Changing an antibody Fv against a Bacteroidia thiamine-binding protein

The target is a thiamine-binding protein domain-containing protein from Bacteroidia, possibly just one domain of it.

Target sequence: MSVLVNFAMFPTDTGSSLSTPVSKVIELIKNSGVQYQLGPMGTTIETEGMEEALDVINQAHTLLAKNHDRIYTTITIDARKGDVGRMQSKIQSIENNIGKVNT

Starting Fv, numbered sequentially along each chain: VH: QVQLVQSGGEVKKPGASVKVSCKASGYTFTKYYISWVRQAPGQGLEWMGWINPDIGYTKYAQKVQGRVSMTIDTHTSTANMELRSLRSDDTAVYYCAKWDAPYGVNATPKDMVVWGQGTTVTVSS VL: DVVMTQSPLSLPVTLGQPASISCRSSQSLSKLYRIAGRSWFQQRPGQSPRRLIYKLSNRDSGVPDRFSGSGSGTDFTLKISRVEAEDVGVYYCMQNRQGRFTFGGGTKVEIK

Backbone model:
């Protein structure tokens, strides 16, 4: 099983500065040990199973909920049979067809 | 030195509860998960669950789900495990263990690298 | 839950001879867990477990190079190239899958 998740999570009870809450979420993801990639519109994680992916997202929510009354989250999940490594293989498949792309 | 020091052994009756403490030193307590593992007399190791000390988030093994509570006291750098409704087959040495640091892009949840000395819990009528 | 079948359960060995301990997972594994989720622990008599091998084949700090780990498919193996008296104890394999940990039943290594 490969579970690829892109998610964005941030508090809505603060002003326009979100760098500190987002940085704490990224540190939590790093310390959890899951495969991840930071992107401009959110963070992508990949796990072997749905439970592990949802545990990471729930921990991120728990972290922000300590100090924030309202949290906005978007989550996109692509789960399919097969081995992990789809973050890299999706990029590689496109590059095999058209040459190097920005990521 | 990274060190985990556990509370002393206990004797309990069936139906009682036990709380085992695990005091950490020598590292940033909130940055590494803690697992609890038990070992019945003459038996192998059985994982009971883990806790993220930064936020108190837990995951429990199904066998003990509903009977176990793992908590954190960040002020004293102490992890606690409480097991309720004790049965004779809960007799075991209970260990806490600190996870290793994250490693690389192909990371998985980490191993248990530093172990406490163990706490013997005996459940007898 | 994943079942880890460890063999042999008891392993009497002559000093200076090799020893080999194997584990088999009951479930098919992704390539990630066939490497990163596999570890070996040593428990000497009266002591807490000690990690020997992590990430399938990496020796932990202070572990002698006579210990080595390897694996293929659902199987992984701990080898001791030359057993020493200090190697007496019980050895456990462990697998981490989706944040859940499973230990093998243990292999008792003794000097005969």
């Amino acid at each position: 099983m490969s579970v690829l998740v892109n998610f964005a999570m941030f508090p809505t009870d603060t002003g326009s500065s979100l760098s500190t809450p987002v940085s704490k979420v990224i540190e939590l993801i790093k310390n959890s040990g899951v495969q991840y990639q930071l992107g401009p519109m959110g963070t992508t994680i990949e796990t072997e199973g749905m439970e592990e992916a949802l545990d990471v997202i729930n921990q991120a929510h728990t972290l922000l909920a300590k100090n924030h009354d309202r949290i906005y989250t978007t989550i996109t999940i692509d789960a399919r049979k097969g081995d992990v490594g789809r973050m890299q293989s999706k990029i590689q498949s496109i590059e095999n067809n058209i040459g190097k792309v920005n990521t | 030195q990274v060190q985990l020091v556990q509370s002393g052994g206990e004797v309990k009756k069936p139906g009682a509860s036990v709380k085992v403490s695990c005091k950490a030193s020598g590292y940033t307590f909130t940055k590494y998960y803690i697992s609890w593992v038990r070992q019945a007399p003459g038996q192998g190791l059985e994982w009971m669950g883990w806790i993220n000390p930064d936020i108190g988030y837990t995951k429990y093994a199904q066998k003990v789900q509903g009977r176990v509570s793992m908590t954190i006291d960040t002020h004293t750098s102490t992890a606690n495990m409480e097991l309720r409704s004790l049965r004779s087959d809960d007799t075991a040495v209970y260990y806490c263990a600190k996870w290793d640091a994250p490693y690389g892009v192909n990371a998985t949840p980490k191993d248990m690298v530093v172990w406490g000395q163990g706490t013997t819990v005996t459940v007898s009528s | 839950d994943v079942v880890m079948t460890q063999s042999p359960l008891s392993l009497p060995v002559t000093l200076g001879q090799p020893a080999s301990i194997s584990c088999r997972s009951s479930q098919s594994l992704s390539k990630l867990y066939r490497i990163a989720g596999r570890s070996w622990f040593q428990q000497r008599p009266g002591q807490s477990p000690r990690r020997l091998i992590y990430k399938l084949s990496n020796r932990d700090s202070g572990v002698p190079d006579r210990f080595s780990g390897s694996g293929s498919g659902t199987d992984f193996t701990l080898k001791i190239s030359r057993v020493e008296a200090e190697d007496v104890g019980v050895y456990y394999c462990m697998q981490n899958r989706q944040g859940r940990f499973t230990f093998g039943g243990g292999t008792k290594v003794e000097i005969k």

All structures and effects here come from computation, and none has been measured in an experiment.

Heavy D54K/K59A is predicted to bind much more weakly than the starting design. Both positions are in CDR-H2, where heavy D54 hydrogen bonds through its backbone to target K66 and heavy K59 forms salt bridges with target E51 and D55. The mutant has no reliable docking position. Alanine cannot pair with those acids, which makes K59A the natural suspect.

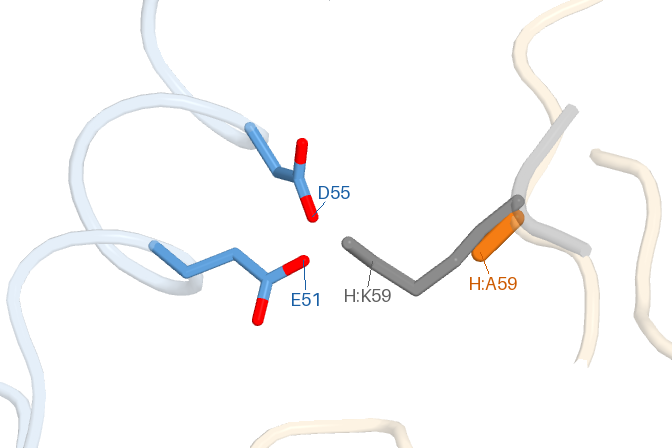
Heavy K59A near target E51 and D55, overlaid on the earlier pose, with the old side chain gray, the new one orange and target residues blue. Each close-up shows one of several predicted models, with close polar atoms joined by dashes; some don't hold up in repeat predictions, and the text doesn't count them.

Should heavy D54K/A101G be adopted, the target is expected to be held more tightly. Heavy K54 trades the backbone bond to target K66 for contact with L63. In CDR-H3, heavy A101 has no steady contact, while glycine brushes target N31, S32 and G33. Heavy P102 moves from target K30 to S32, and heavy Y103 gains a backbone hydrogen bond with S32, though a few contacts elsewhere go. Glycine may let the loop settle closer, but the credit belongs to the pair, which becomes the working design. Since D54K is acceptable here, K59A looks more responsible for the previous result.

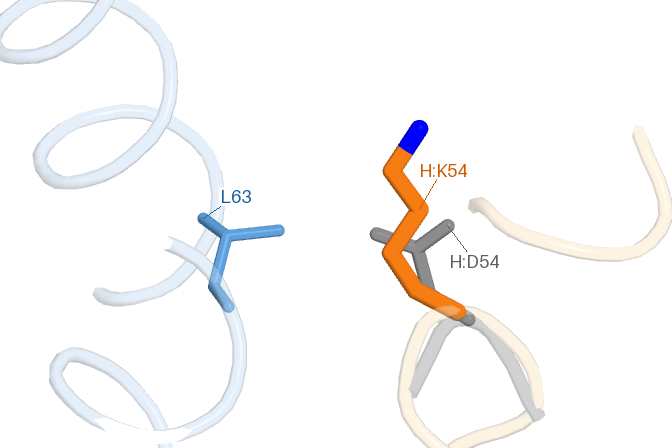
Heavy D54K beside target L63.

In the heavy I55V/P102I mutant, the modelled interaction is about as strong as the working design's. Heavy I55 lies against Q59, T62, L63 and K66 on a target helix, and the shorter valine keeps all but K66. Heavy I102 swaps proline's packing against target S32 for a backbone hydrogen bond. Light R34 loses its salt bridge to target D83 without a net penalty. Neither change is kept.

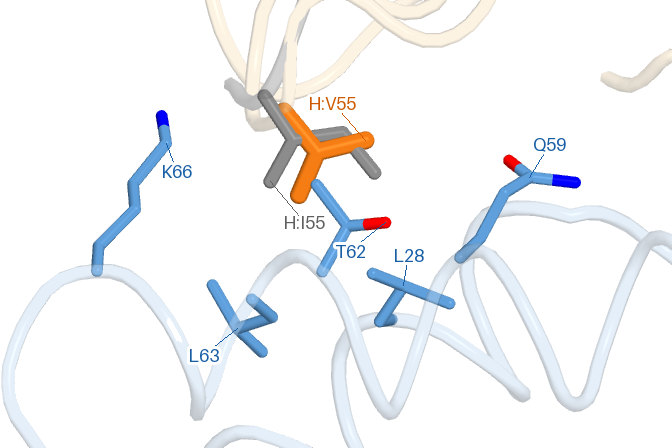
Heavy I55V among target L28, Q59, T62, L63 and K66.

With heavy I55T and light Q98N, the binder likely ranks far below the working design. The Fv docks differently: heavy T55 leaves the isoleucine's patch and hydrogen bonds to target E51. In CDR-L3, light Q98 rests against target E52, whereas asparagine only skims that area. A polar threonine probably suits the patch around target L63 poorly.

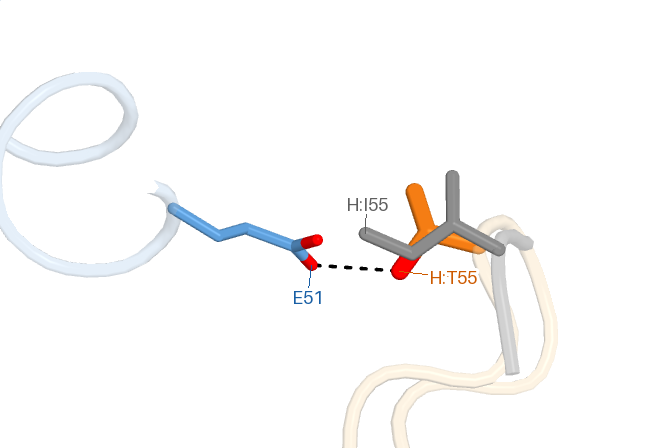
Heavy I55T with target E51, the old binder overlaid on the new pose.

On this prediction, heavy Y57W/N106G makes binding much weaker. Tryptophan still lies against target N58 and Q59, but lacks the hydroxyl with which heavy Y57 can bond to D55. Heavy N106 in CDR-H3 hydrogen bonds to the target V34 backbone, while glycine bonds to the G33 backbone instead. Light K31 also loses its backbone bond to target D83. Either lost side chain could matter.

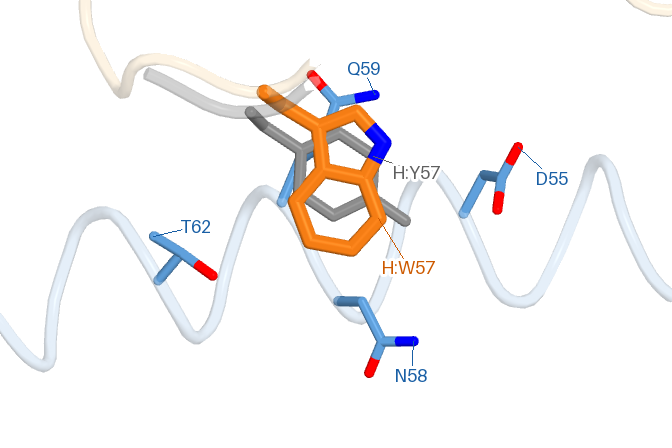
Heavy Y57W against target D55, N58, Q59 and T62.

Heavy K31T with light L29D gives a binder predicted to be weaker than the working design. Heavy K31 in CDR-H1 only grazes target N31, light L29 in CDR-L1 only grazes target E48, and neither replacement makes steady contact. Neighbouring light S30 and K31 lose their contacts with target E48 and D83. An aspartate near this acidic surface may be unsettling the loop.

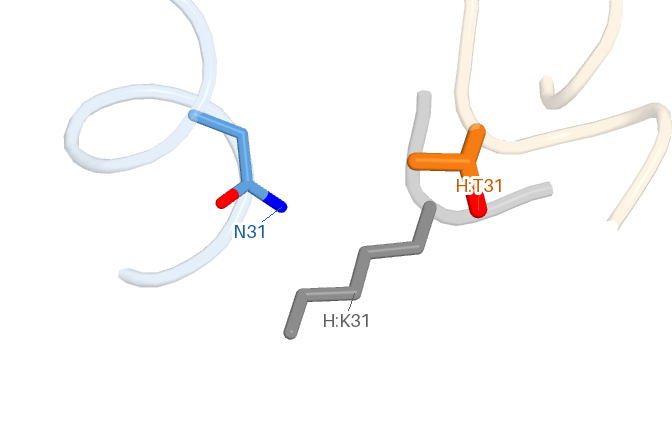
Heavy K31T near target N31.

If heavy K31L/G104L is adopted, the predicted grip on the target loosens. Heavy L31 just reaches target E27 and N31, and heavy L104 skims G33, much as glycine skims S32 and G33. Light L32 loses target Q35, and light R97 no longer lies against E48. Neither leucine finds a pocket, but the local contacts do not clearly explain the drop.

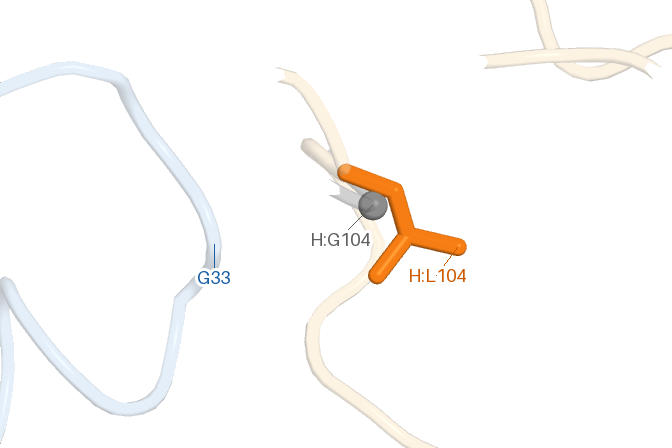
Heavy G104L next to target G33.

In the mutant carrying heavy P102Q and light R34Y, the computed interaction is greatly weakened. Heavy P102 normally sits against target S32 and light R34 pairs with target D83, but this mutant cannot be placed with confidence. The I55V/P102I mutant gets by without either the proline or that salt bridge, so the trouble may lie in the particular replacements.

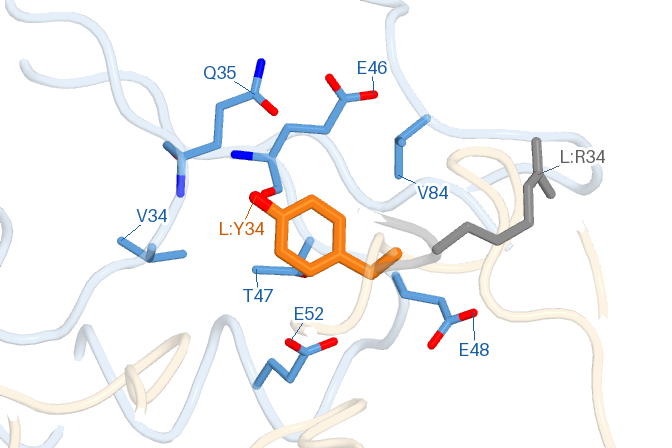
Light R34Y overlaid on the earlier pose, near target Q35, E46, E48, E52 and V84.

With heavy Y103N and light L32P, the binder likely falls below the working design. Asparagine keeps the tyrosine's backbone bond to target S32 and adds another hydrogen bond there, but loses V56. Light L32 lies against target Q35 and V84, while proline has no steady contact, and light S30 and K31 lose their backbone bonds to target E48 and D83. Proline plausibly distorts CDR-L1.

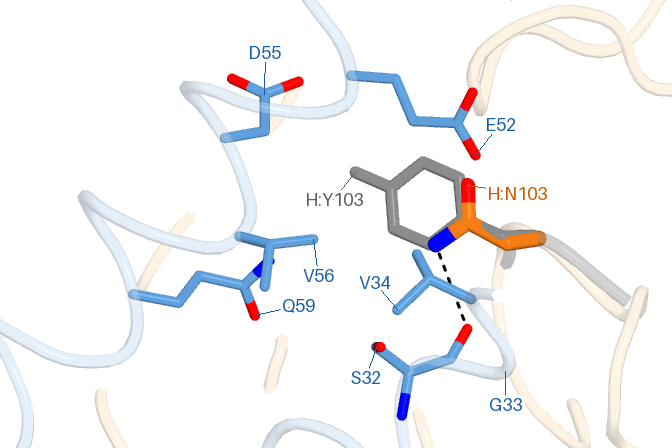
Heavy Y103N among target S32, G33, V34, E52 and V56.

The prediction for heavy Y33D/P102D is much weaker binding. Heavy Y33 in CDR-H1 touches target S32 and hydrogen bonds to Q59. In the mutant the pose shifts, with heavy D33 bonding to target N31 and heavy D102 leaving S32 for K30 and Y36. Heavy N52 and I55 both lose target Q59, so the new bonds apparently cannot make up for a poorer hold on the helix.

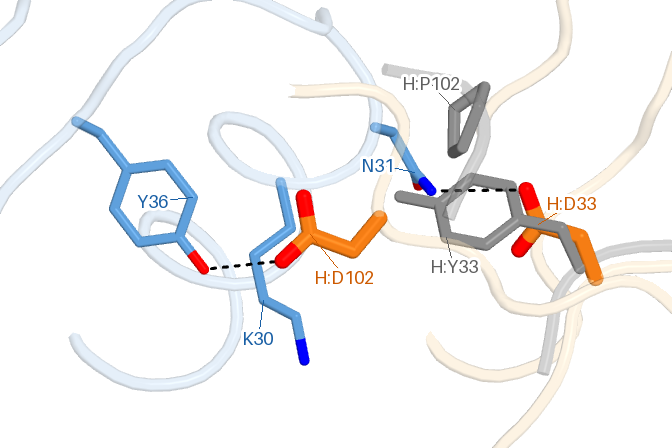
Heavy Y33D/P102D with target K30, N31 and Y36, the old binder overlaid on the new pose.

Heavy K31T/G101N is computed to bind far more weakly than the working design. Heavy T31 grazes target N31 just as lysine does. Heavy N101 presses against target G33 where glycine only brushes past, and light R97 loses its packing against target E48. Position 101 may have little spare room, though K31T also appears in an earlier weaker mutant, and these contacts hardly explain so large a fall.

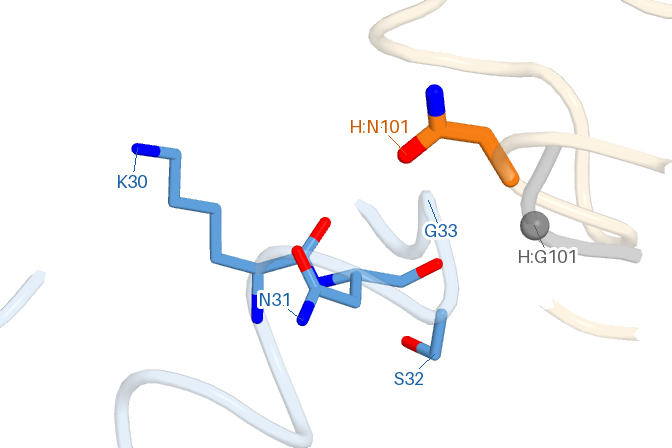
Heavy G101N beside target K30, N31, S32 and G33.

Should heavy I55T/Y57L be adopted, the target is predicted to be held much more weakly. No dependable pose emerges. Both original side chains lie along the target helix, heavy I55 from Q59 to K66 and heavy Y57 from D55 to Q59. Making one polar and removing the other's ring and hydroxyl probably undermines that whole face.

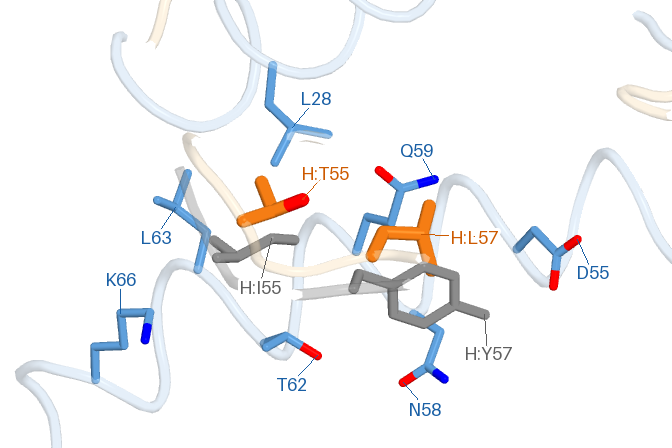
Heavy I55T/Y57L overlaid on the earlier pose, along target D55, N58, Q59, T62, L63 and K66.

In the heavy Y57L/K59S mutant, the predicted interaction is sharply weakened, and again the docking is uncertain. Heavy Y57 and K59 both engage target D55, and the lysine also pairs with E51. Leucine cannot hydrogen bond through its side chain, and serine is short and uncharged, so these acids presumably go unpartnered.

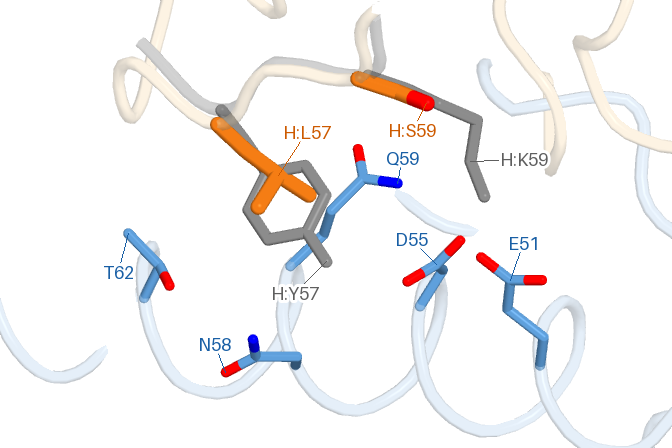
Heavy Y57L/K59S overlaid on the earlier pose, near target E51, D55, N58 and Q59.

With heavy G101P and light R97L, the binder likely ranks far below the working design. It has no trustworthy pose to inspect. Proline would restrict the backbone where heavy G101 passes target N31 to G33, and leucine cannot make the salt bridge from light R97 in CDR-L3 to target E48. Either could account for the result.

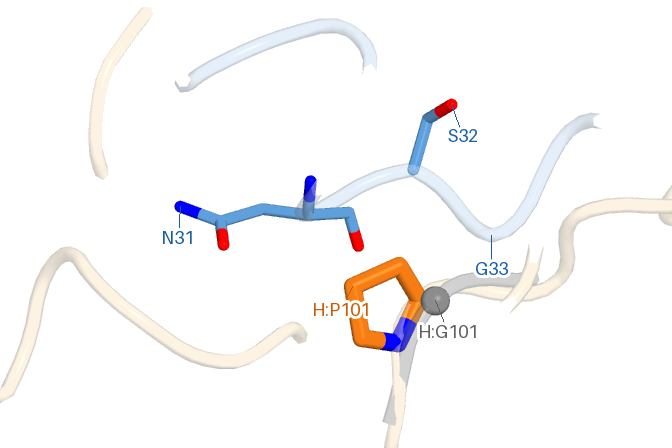
Heavy G101P overlaid on the earlier pose, by target N31, S32 and G33.

On this prediction, heavy N52D with light R34S weakens binding greatly. Heavy N52 in CDR-H2 hydrogen bonds to target Q59, whereas aspartate, which lacks the amide donor, only skims L28 and Q59. Light S34 makes no steady contact in place of the salt bridge to target D83. Heavy K54 leaves target L63 to pair with E27, which suggests that CDR-H2 sits differently on the helix.

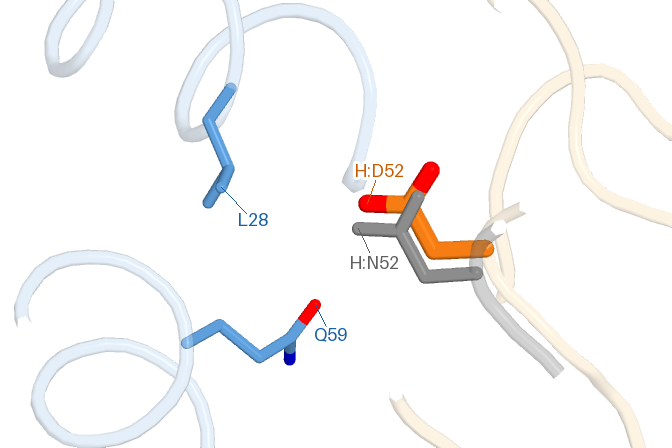
Heavy N52D near target L28 and Q59.

Heavy Y103L with light L32Q is predicted to bind about as strongly as the working design. Heavy L103 loses target V56 but keeps the backbone bond to S32 and adds one to V34, while heavy G104 gains a bond to target E52. Light Q32 keeps target V84 but not Q35, and light R34 again loses target D83. Gains and losses seem to cancel, and the working design stays as it is.

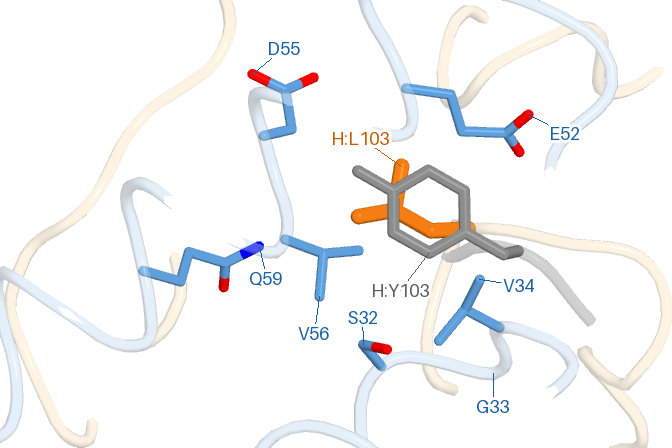
Heavy Y103L among target S32, G33, V34, E52 and V56.

If heavy I55V and light L32Y are adopted, the target is expected to be held more tightly. Heavy V55 again keeps target Q59, T62 and L63. Light Y32 retains the leucine's contacts with target Q35 and V84 and also reaches E46 on a strand, lying against it and hydrogen bonding to it. Light S30 gives up its backbone bond to target E48. The tyrosine's reach is a plausible source of the gain, although it is never tested alone. Both changes enter the working design.

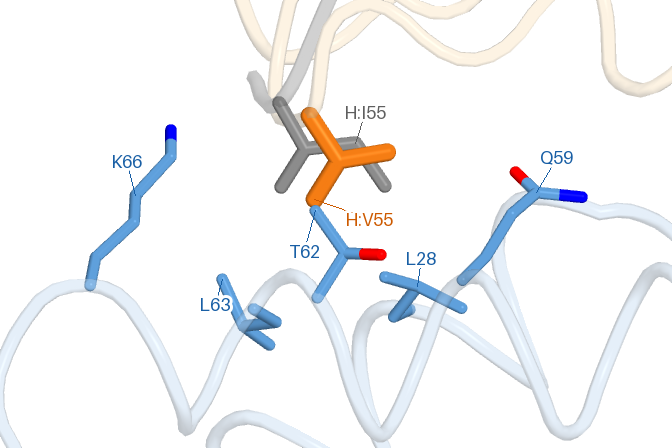
Heavy I55V with target L28, Q59, T62, L63 and K66.

In the heavy Y33K/V55H mutant, the modelled interaction is much weaker than in the updated working design, with no convincing pose. Lysine replaces the ring that touches target S32 and bonds to Q59, while histidine puts a larger, polar group on the patch formed by target Q59, T62 and L63. Both may fit badly, and their effects cannot be separated.

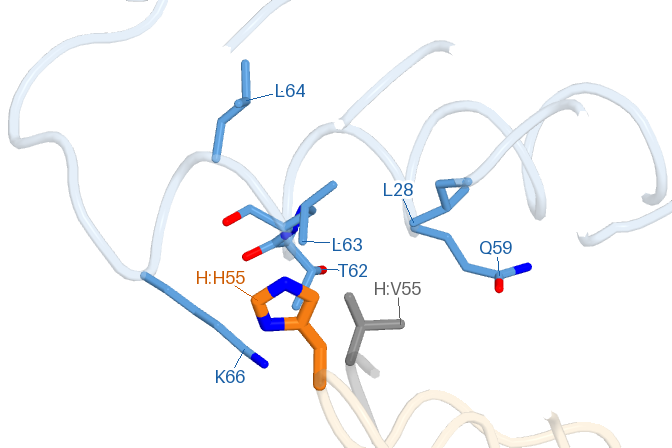
Heavy V55H overlaid on the earlier pose, near target L28, Q59, T62, L63 and K66.

The best design overall carries heavy D54K/I55V/A101G and light L32Y. It has a confidently modelled interface and is predicted to bind far better than the starting Fv.

Final sequence: VH: QVQLVQSGGEVKKPGASVKVSCKASGYTFTKYYISWVRQAPGQGLEWMGWINPKVGYTKYAQKVQGRVSMTIDTHTSTANMELRSLRSDDTAVYYCAKWDGPYGVNATPKDMVVWGQGTTVTVSS VL: DVVMTQSPLSLPVTLGQPASISCRSSQSLSKYYRIAGRSWFQQRPGQSPRRLIYKLSNRDSGVPDRFSGSGSGTDFTLKISRVEAEDVGVYYCMQNRQGRFTFGGGTKVEIK

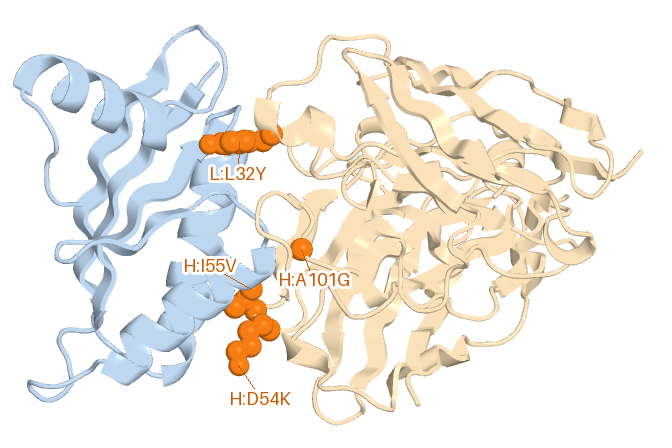
The final complex, with the target pale blue, the binder pale orange and the side chains that differ from the start as orange spheres.

Bearing in mind that every change is tested in a pair, the predictions favor a firm heavy-chain hold on the target helix from E51 to K66. That means heavy Y33 and N52 hydrogen bonding to target Q59, heavy Y57 bonding to D55, and a positive heavy K59 between E51 and D55. Heavy 55 suits a branched hydrophobic residue, valine or isoleucine, with lysine accepted at heavy 54.

Along target N31 to Q35, the predictions favor a close-fitting CDR-H3 backbone, with glycine at heavy 101 and asparagine retained at heavy 106. Heavy 102 and 103 can take some hydrophobic replacements. On the light chain, they favor tyrosine at 32 to span target Q35, E46 and V84, while the best design keeps light R97 and R100 against target E48 and E51.

The changes to avoid, on these predictions, are those that strip partners from target E51, D55 or Q59, polar residues at heavy 55, asparagine or proline at heavy 101, aspartate at light 29 and proline at light 32. The salt bridge from light R34 to target D83 looks dispensable, yet both mutants that replace the arginine fare badly, so it is safer left in place.